The surface this binder covers on the bacterial molybdopterin synthase catalytic subunit is a stretch of β-strands with neighbouring helices and loops, where exposed aromatic side chains sit among charged ones. The binder is a 64-residue miniprotein that meets it mainly with four strands. All structures and binding changes here come from computation, and none is an experimental observation.

Target sequence: MEHITDQVLDPEVLKRETENPTCGALVVFEGTVRNHHRGRQVQRMEYTAYKPLAERVLQELEEETKQRFGVVECRIVHRIGELAIGEASVVIVVRSAHRGDAFDAAEWAIDTLKQRVPIWKNDFYTDGTRAYQDGVPLSACGSGEHDSTASDSASSRGS

Starting binder: DDYDDSRIELIVYEKGDMLLVVLFERVGDEKYVQGAAFARNGKVLALYKDYEKAKKEVEEIINQ

The predicted pose of the binder on its target:
Amino acid sequence: MEHITDQVLDPEVLKRETENPTCGALVVFEGTVRNHHRGRQVQRMEYTAYKPLAERVLQELEEETKQRFGVVECRIVHRIGELAIGEASVVIVVRSAHRGDAFDAAEWAIDTLKQRVPIWKNDFYTDGTRAYQDGVPLSACGSGEHDSTASDSASSRGS
Amino acid sequence: DDYDDSRIELIVYEKGDMLLVVLFERVGDEKYVQGAAFARNGKVLALYKDYEKAKKEVEEIINQ
Repeated sequence: MEHITDQVLDPEVLKRETENPTCGALVVFEGTVRNHHRGRQVQRMEYTAYKPLAERVLQELEEETKQRFGVVECRIVHRIGELAIGEASVVIVVRSAHRGDAFDAAEWAIDTLKQRVPIWKNDFYTDGTRAYQDGVPLSACGSGEHDSTASDSASSRGS
Repeated sequence: DDYDDSRIELIVYEKGDMLLVVLFERVGDEKYVQGAAFARNGKVLALYKDYEKAKKEVEEIINQ
């Protein structure tokens, strides 16, 4: 299954591919492009990744999510390239016997994706500047002592 | 003109089982590190989305 694509994401594909009569719960998460970020108007957004590495990391994240929460299915697809306002950048589908595990798994998966997966977001603002999403070094994410006091790396490139 | 040449590039450096993925913004003939990932055998060991931290880490590796 492809985890990284430059095509428009369709959650119905993942929902159909994960159908399982033993599951009573389905959670679908979509991360969508918003028209603003940190008070500034976003014109468009671009995601960049080295596909072979990002796909490997996403595949491992799917398996870890299933093992950690005991869910039956966890499928993740992330879009790369240029996205318009309102388009989905990521879709996560979780299926489990009961709803609690599905909600917990979906939330953990998206939070962990943002921390571990080598996918970079570049926002293009209406004032002609760009910004990259702030990140945290992977070693800090795995140590258990990580905090959110690391310096932000917001950048603005004037024109 | 430099502002017309600005774009985002990925450059992949590979040595044995180590992989360094570096995200650059290219402006004319100059490249500015914007992010990096270090991996071994497909496992990400470090991921930097902060351009200041990414720049520092990449420069330290290159200078060794």

In the starting model, binder L10, V12, L19 and V21 gather around target Y50, while V21, L23, A37 and L47 lie against target W120. Binder E25 forms a salt bridge with target R130. Each variant is made from the best design so far and compared with it.

The first variant, R7->I/N41->Q, leaves predicted binding about the same. Binder position 7, on the first strand, has no lasting contact with the target as either residue. In a loop, N41 only grazes target R56, whereas Q41 makes a backbone hydrogen bond to it. The binder also moves, taking L19 off target L53. Neither substitution is kept.

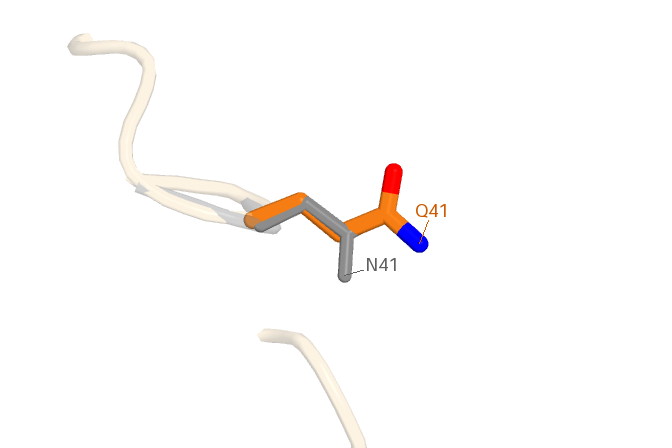
N41->Q, with no target residue near enough to draw; close-ups show the old side chain in gray, the new one in orange and target residues in blue. Dashes in these pictures mark polar contacts in a single prediction; the text follows the consensus of the predictions, so the two can differ.

With K49->H, predicted binding is essentially unchanged. The binder's loop lysine hydrogen bonds to the backbone of target K114 and I119 and lies along W120, Q133, D134 and G135. The shorter histidine retains only the W120 contact. Since so much goes at no clear cost, those hydrogen bonds appear dispensable in this design. K49 stays.

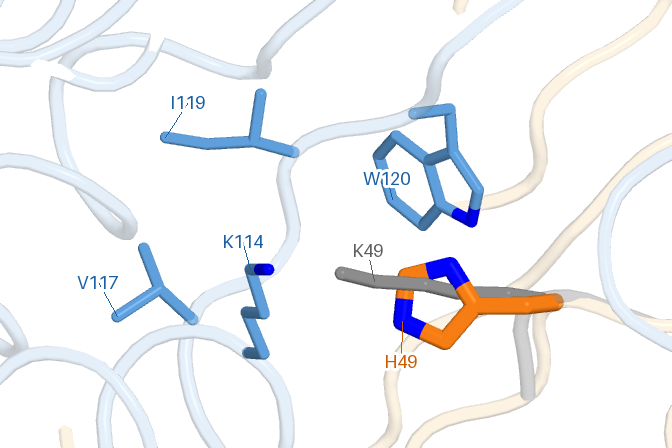
K49->H beside target K114, V117, I119 and W120.

Q34->I/L47->P is a far poorer predicted binder. Beforehand, binder Q34 on the third strand rests against target Y132, and L47 on the fourth fits against R116, V117, P118 and W120. The variant cannot be placed reliably, so its contacts are unknown. Proline lacks a backbone NH and suits most strand positions badly, making it a plausible culprit, though the isoleucine may contribute.

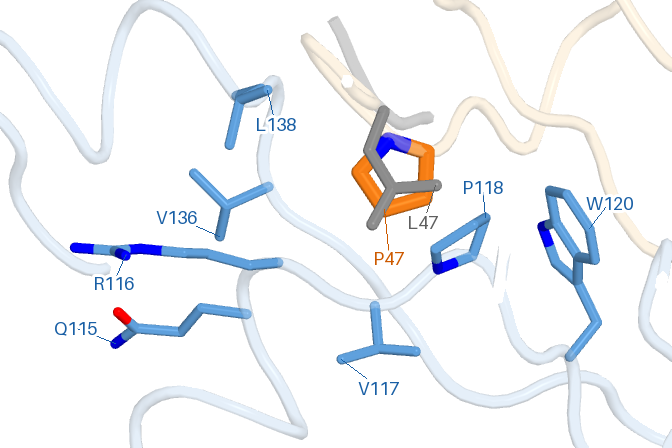
L47->P, overlaid on the earlier pose, near target R116, V117, P118 and W120.

Q34->H/A36->H is predicted to diminish binding sharply. Again, no trustworthy binding arrangement emerges. Both positions lie on the binder's third strand, where Q34 meets target Y132 and A36 just brushes W120. Two rigid rings may be hard to accommodate there, but their effects cannot be separated.

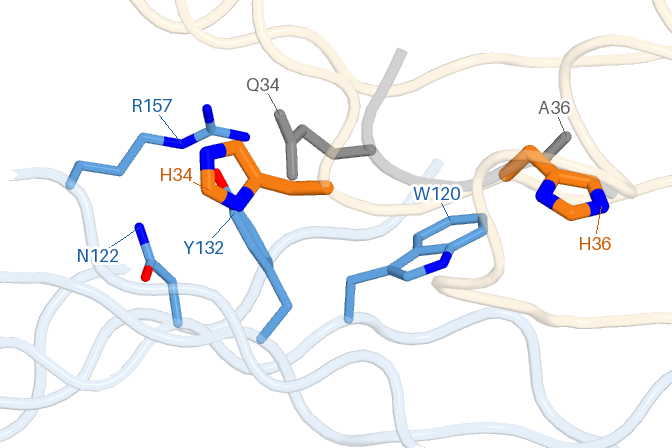
Q34->H/A36->H, overlaid on the earlier pose, near target W120, N122 and Y132.

Y51->P makes a better predicted binder. The tyrosine, at the start of the binder's helix, has no persistent target contact, while proline touches target G135. As the binder resettles, its N41 gains a backbone hydrogen bond to target R56 and its Y48 leaves target P137. Proline often suits a helix's first turn, so it may help by fixing the local backbone shape. This becomes the best design so far.

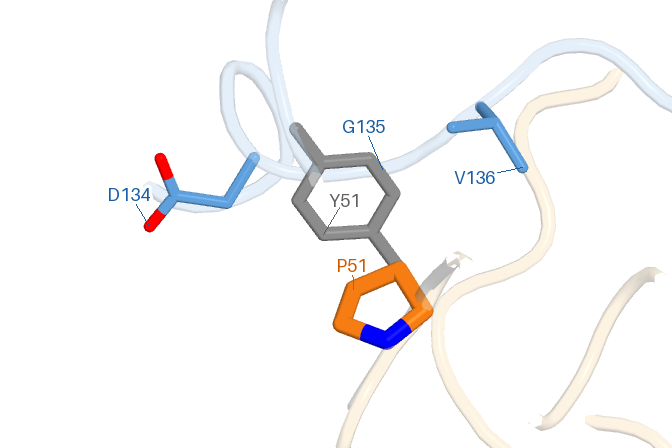
Y51->P next to target D134, G135 and V136.

D2->P/L10->F is predicted to boost binding. Position 2, in the binder's opening loop, stays clear of the target. On the first strand, L10 contacts target T48, A49 and Y50, and F10 keeps these while also reaching W120. A larger hydrophobic ring spanning the target's two aromatics is an attractive explanation, although the proline arrives with it and the binder's S6 loses its hydrogen bond to target R130. Both substitutions are carried forward.

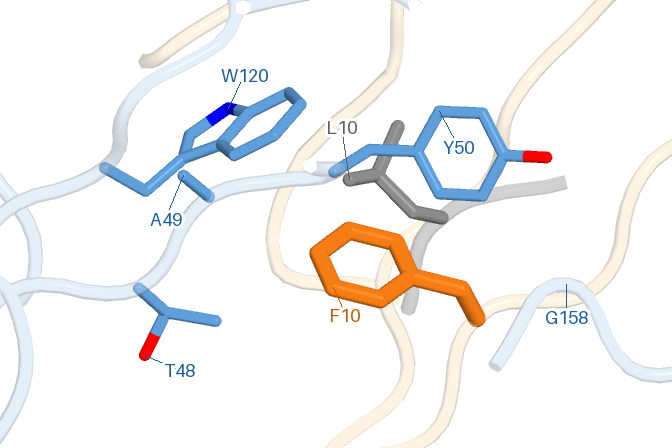
L10->F among target T48, A49, Y50 and W120.

F38->Q/A39->K gives a much poorer predicted binder. On the third strand, position 38 makes no regular target contact before or after. A39 sits against target L53, as does the new lysine, but binder V12 loses target Y50. A long, charged side chain may fit poorly beside that leucine, or removing F38 may weaken the binder's own fold.

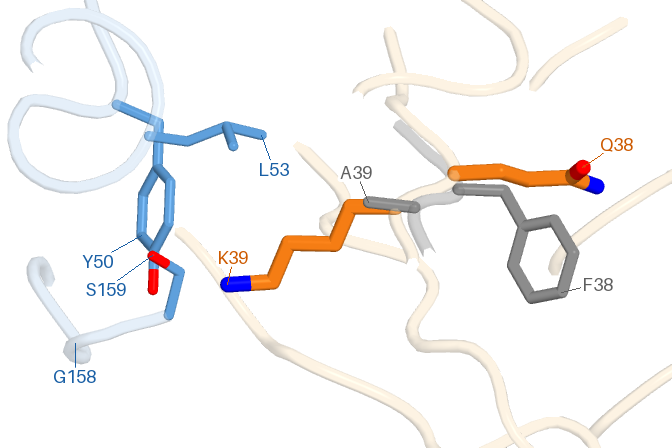
F38->Q/A39->K, with target Y50 and L53 among the residues drawn.

On its own, A36->Y is predicted to diminish binding greatly. Tyrosine makes no more than the glancing contact with target W120 that alanine does. The binder repositions, with its F24 and K31 picking up target L138, to no net benefit. The contacts do not explain the loss, but this result and the earlier histidine pair both fit a position with little room for a ring.

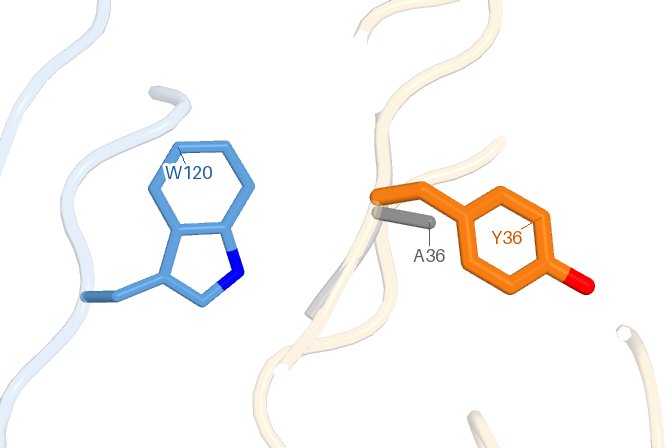
A36->Y beside target W120.

Next comes F10->Q/I61->N, a far poorer predicted binder. Of the phenylalanine's contacts with target T48, A49, Y50 and W120, glutamine holds only Y50. Position 61, in the binder's helix, is away from the interface as either residue. A polar side chain probably covers the aromatic patch less well, though replacing I61 could also loosen the helix against the rest of the binder.

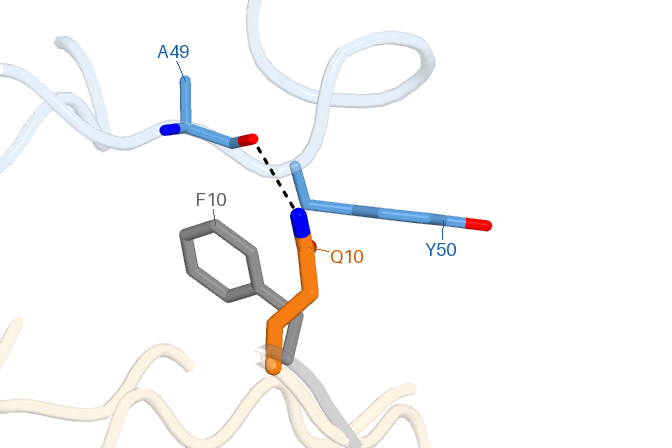
F10->Q near target A49 and Y50.

Y3->D/F10->L is predicted to diminish binding. In the binder's opening loop, Y3 leans on target R130, and the aspartate turns that into a salt bridge. Leucine at position 10 still meets target T48, A49 and Y50 but no longer reaches W120, which binder K49 also leaves. With P2 still present, this supports a role for the F10 ring, although the change at position 3 prevents a clean test.

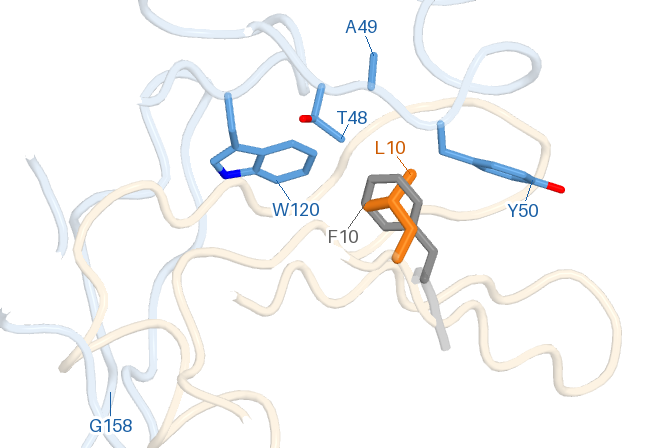
F10->L with target T48, A49, Y50 and W120.

Predicted binding hardly moves with E9->D/A46->S. Neither acid at position 9 on the first strand engages the target. On the fourth strand, A46 skims target L138 and serine makes no lasting contact. Binder K43 regains a salt bridge to target E60 without an evident payoff. These conservative changes seem tolerated, but they are not kept.

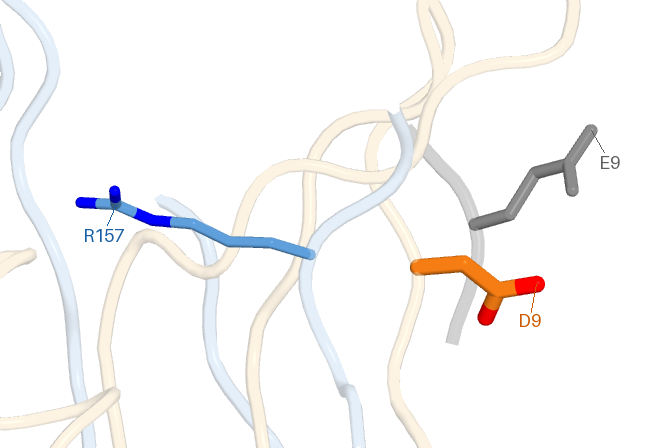
E9->D, with target R157 nearby.

D1->S/Q34->R yields a better predicted binder. The binder's first residue remains off the target. R34 lies against target Y132, as glutamine did, and comes close to the similarly charged R130. Arginine's flat, positive end can interact favorably with an aromatic ring, and nearby binder E25 might offset the repulsion. That is an inference, and removing the N-terminal acid may also matter. The pair joins the best design so far.

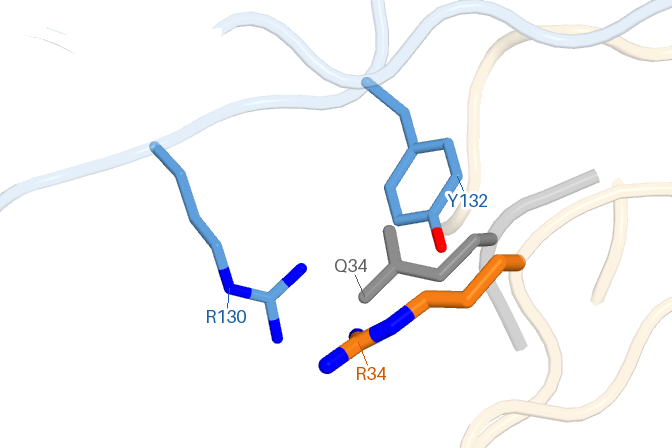
Q34->R beside target R130 and Y132.

R34->Y is predicted to diminish binding steeply. Tyrosine keeps target Y132, is no longer near R130 and adds contacts with D134 and G135 as the binder moves. On contacts alone it looks appealing, so they do not account for the result. Because this is a single substitution, it does show that arginine is preferred to tyrosine here, perhaps for its flexibility or its charge.

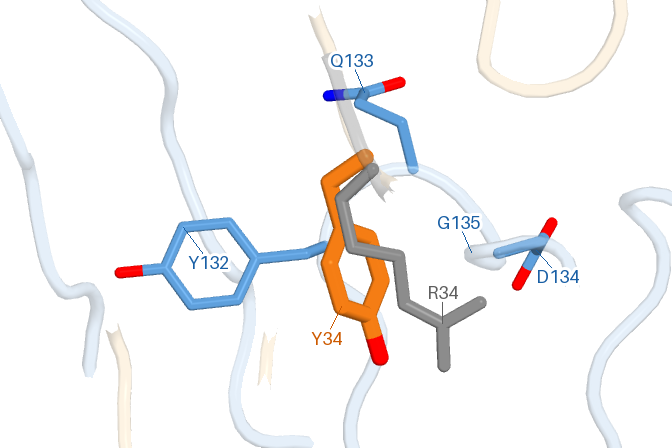
R34->Y against target Y132, Q133, D134 and G135.

V21->Y/E25->F produces a much poorer predicted binder. Both sit on the second strand. Y21 adds target L53 to valine's contact with Y50, while F25 touches target N122 and Y132 but gives up glutamate's salt bridge to R130. Binder A37 and A39 come away from target W120 and L53, respectively. The added bulk may prop the sheet off the surface, and the lost charge pair may compound that.

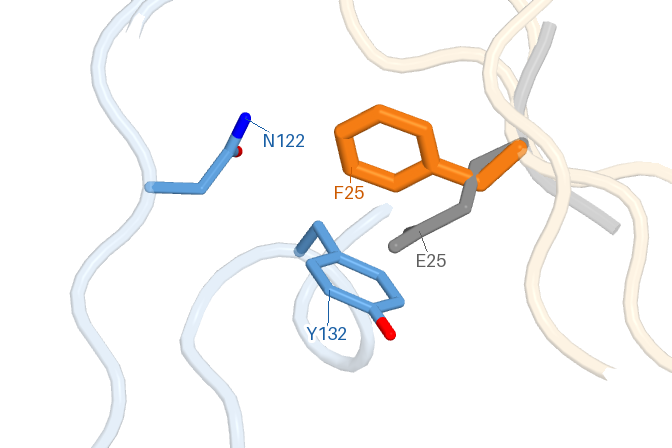
E25->F near target N122 and Y132.

Y3->E/F10->E is predicted to diminish binding substantially. In this background, binder position 3 has no stable target contact with either side chain. E10 only skirts target T48, A49 and Y50 and misses W120. The binder also loses the bridge from E25 to target R130 and the contact of R34 with target Y132. A carboxylate is costly to strip of water, which would make it a poor substitute for phenylalanine on this patch.

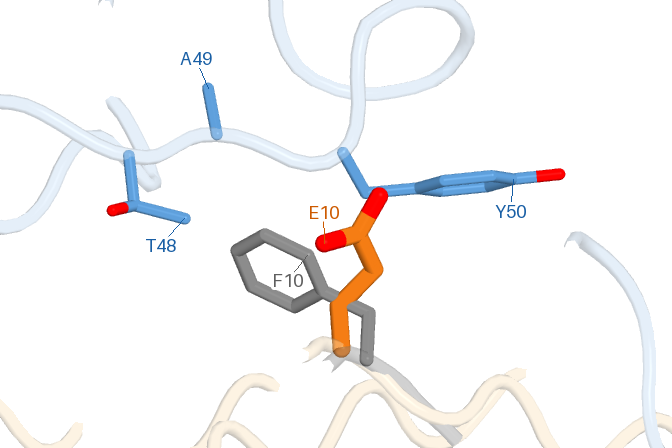
F10->E beside target T48, A49 and Y50.

The K49->Y variant is a far poorer predicted binder. Like the lysine in this design, tyrosine touches target W120 and hydrogen bonds to the backbone of K114, and it adds a bond to the backbone of V117. Nothing in those contacts explains the drop. Histidine was tolerated in the starting design, so neither losing the charge nor having a ring seems a sufficient cause. Tyrosine's greater bulk may be the difficulty.

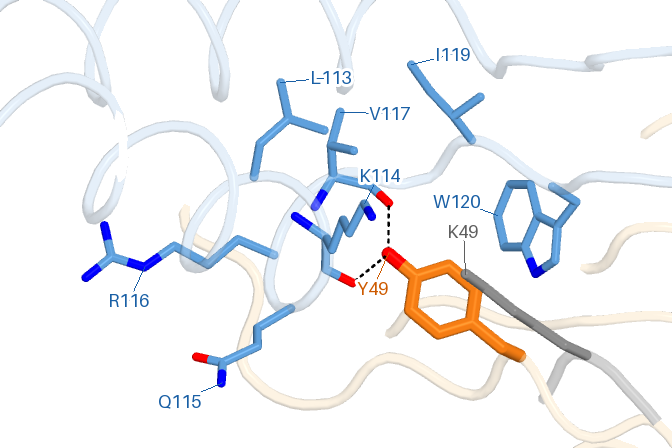
K49->Y among target residues including K114, V117, I119 and W120.

For E25->Q/Y48->E, the prediction is heavily diminished binding. Binder E25 bridges to target R130 and touches Y132, despite lying near the target's negative E46, whereas neutral glutamine holds no contact. On the fourth strand, E48 preserves the backbone hydrogen bond that Y48 makes to target W120. Losing the salt bridge is a likely factor, though replacing the tyrosine could also unsettle the binder.

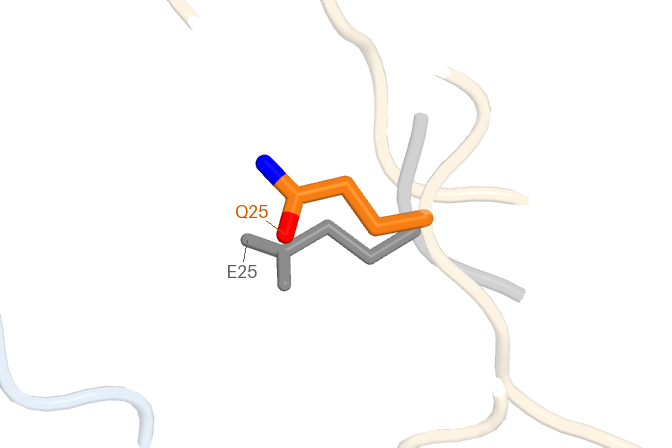
E25->Q, with no target residue close enough to be drawn.

I8->N is a poorer predicted binder. The isoleucine on the first strand only lightly touches target T48 and Y132, and asparagine forms a hydrogen bond to T48. That bond evidently does not pay for the change. Isoleucine favors strands and can shield nearby nonpolar surface, either of which may matter more.

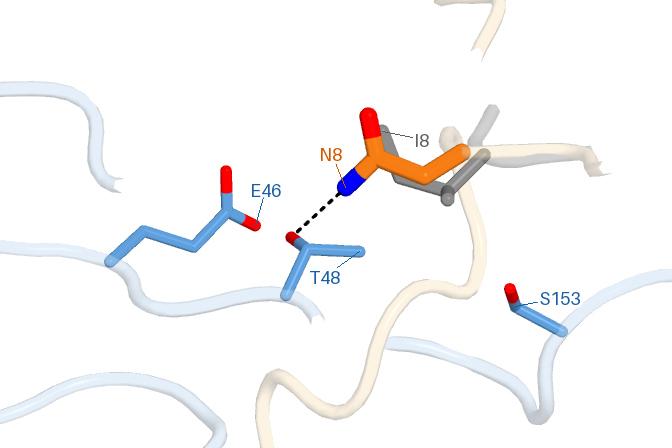
I8->N near target E46, T48 and S153.

The best design overall carries D1->S/D2->P/L10->F/Q34->R/Y51->P. It is a far better predicted binder than the start, and its interface is modelled with confidence.

Final binder: SPYDDSRIEFIVYEKGDMLLVVLFERVGDEKYVRGAAFARNGKVLALYKDPEKAKKEVEEIINQ

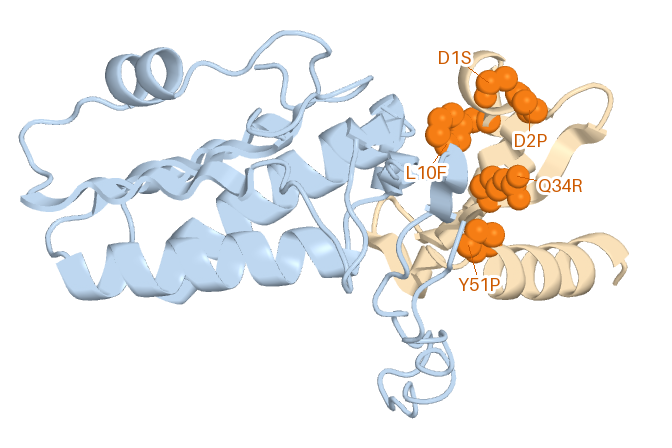
The final complex, with the target in pale blue, the binder in pale orange and side chains that differ from the start as orange spheres.

For this target, the predictions favor hydrophobic cover over Y50, W120 and L53. Phenylalanine at binder position 10 spans the two aromatics, and variants with leucine, glutamine or glutamate there all fare worse, though each carries a second substitution. Around it, the model places compact nonpolar residues: binder V12 and V21 on target Y50, L23 and A37 on target W120, and A39 and V44 on target L53. Binder L47 covers the target from R116 to P118 as well as W120, beside a backbone hydrogen bond from binder position 48.

Near target R130 and Y132, the predictions favor an acid at binder position 25 and arginine at 34, with both assignments resting partly on paired substitutions. Proline at binder position 51 helps on its own, and in the final model it lies against target Y132. Isoleucine is preferred to asparagine at position 8, and position 36 is best left small.

The predictions argue against tyrosine at binder positions 34, 36 and 49 and, less conclusively, against proline at 47 or larger side chains at 21 and 39. An extra hydrogen bond or salt bridge is not enough reason to keep a substitution, since several variants gain one with no improvement in predicted binding.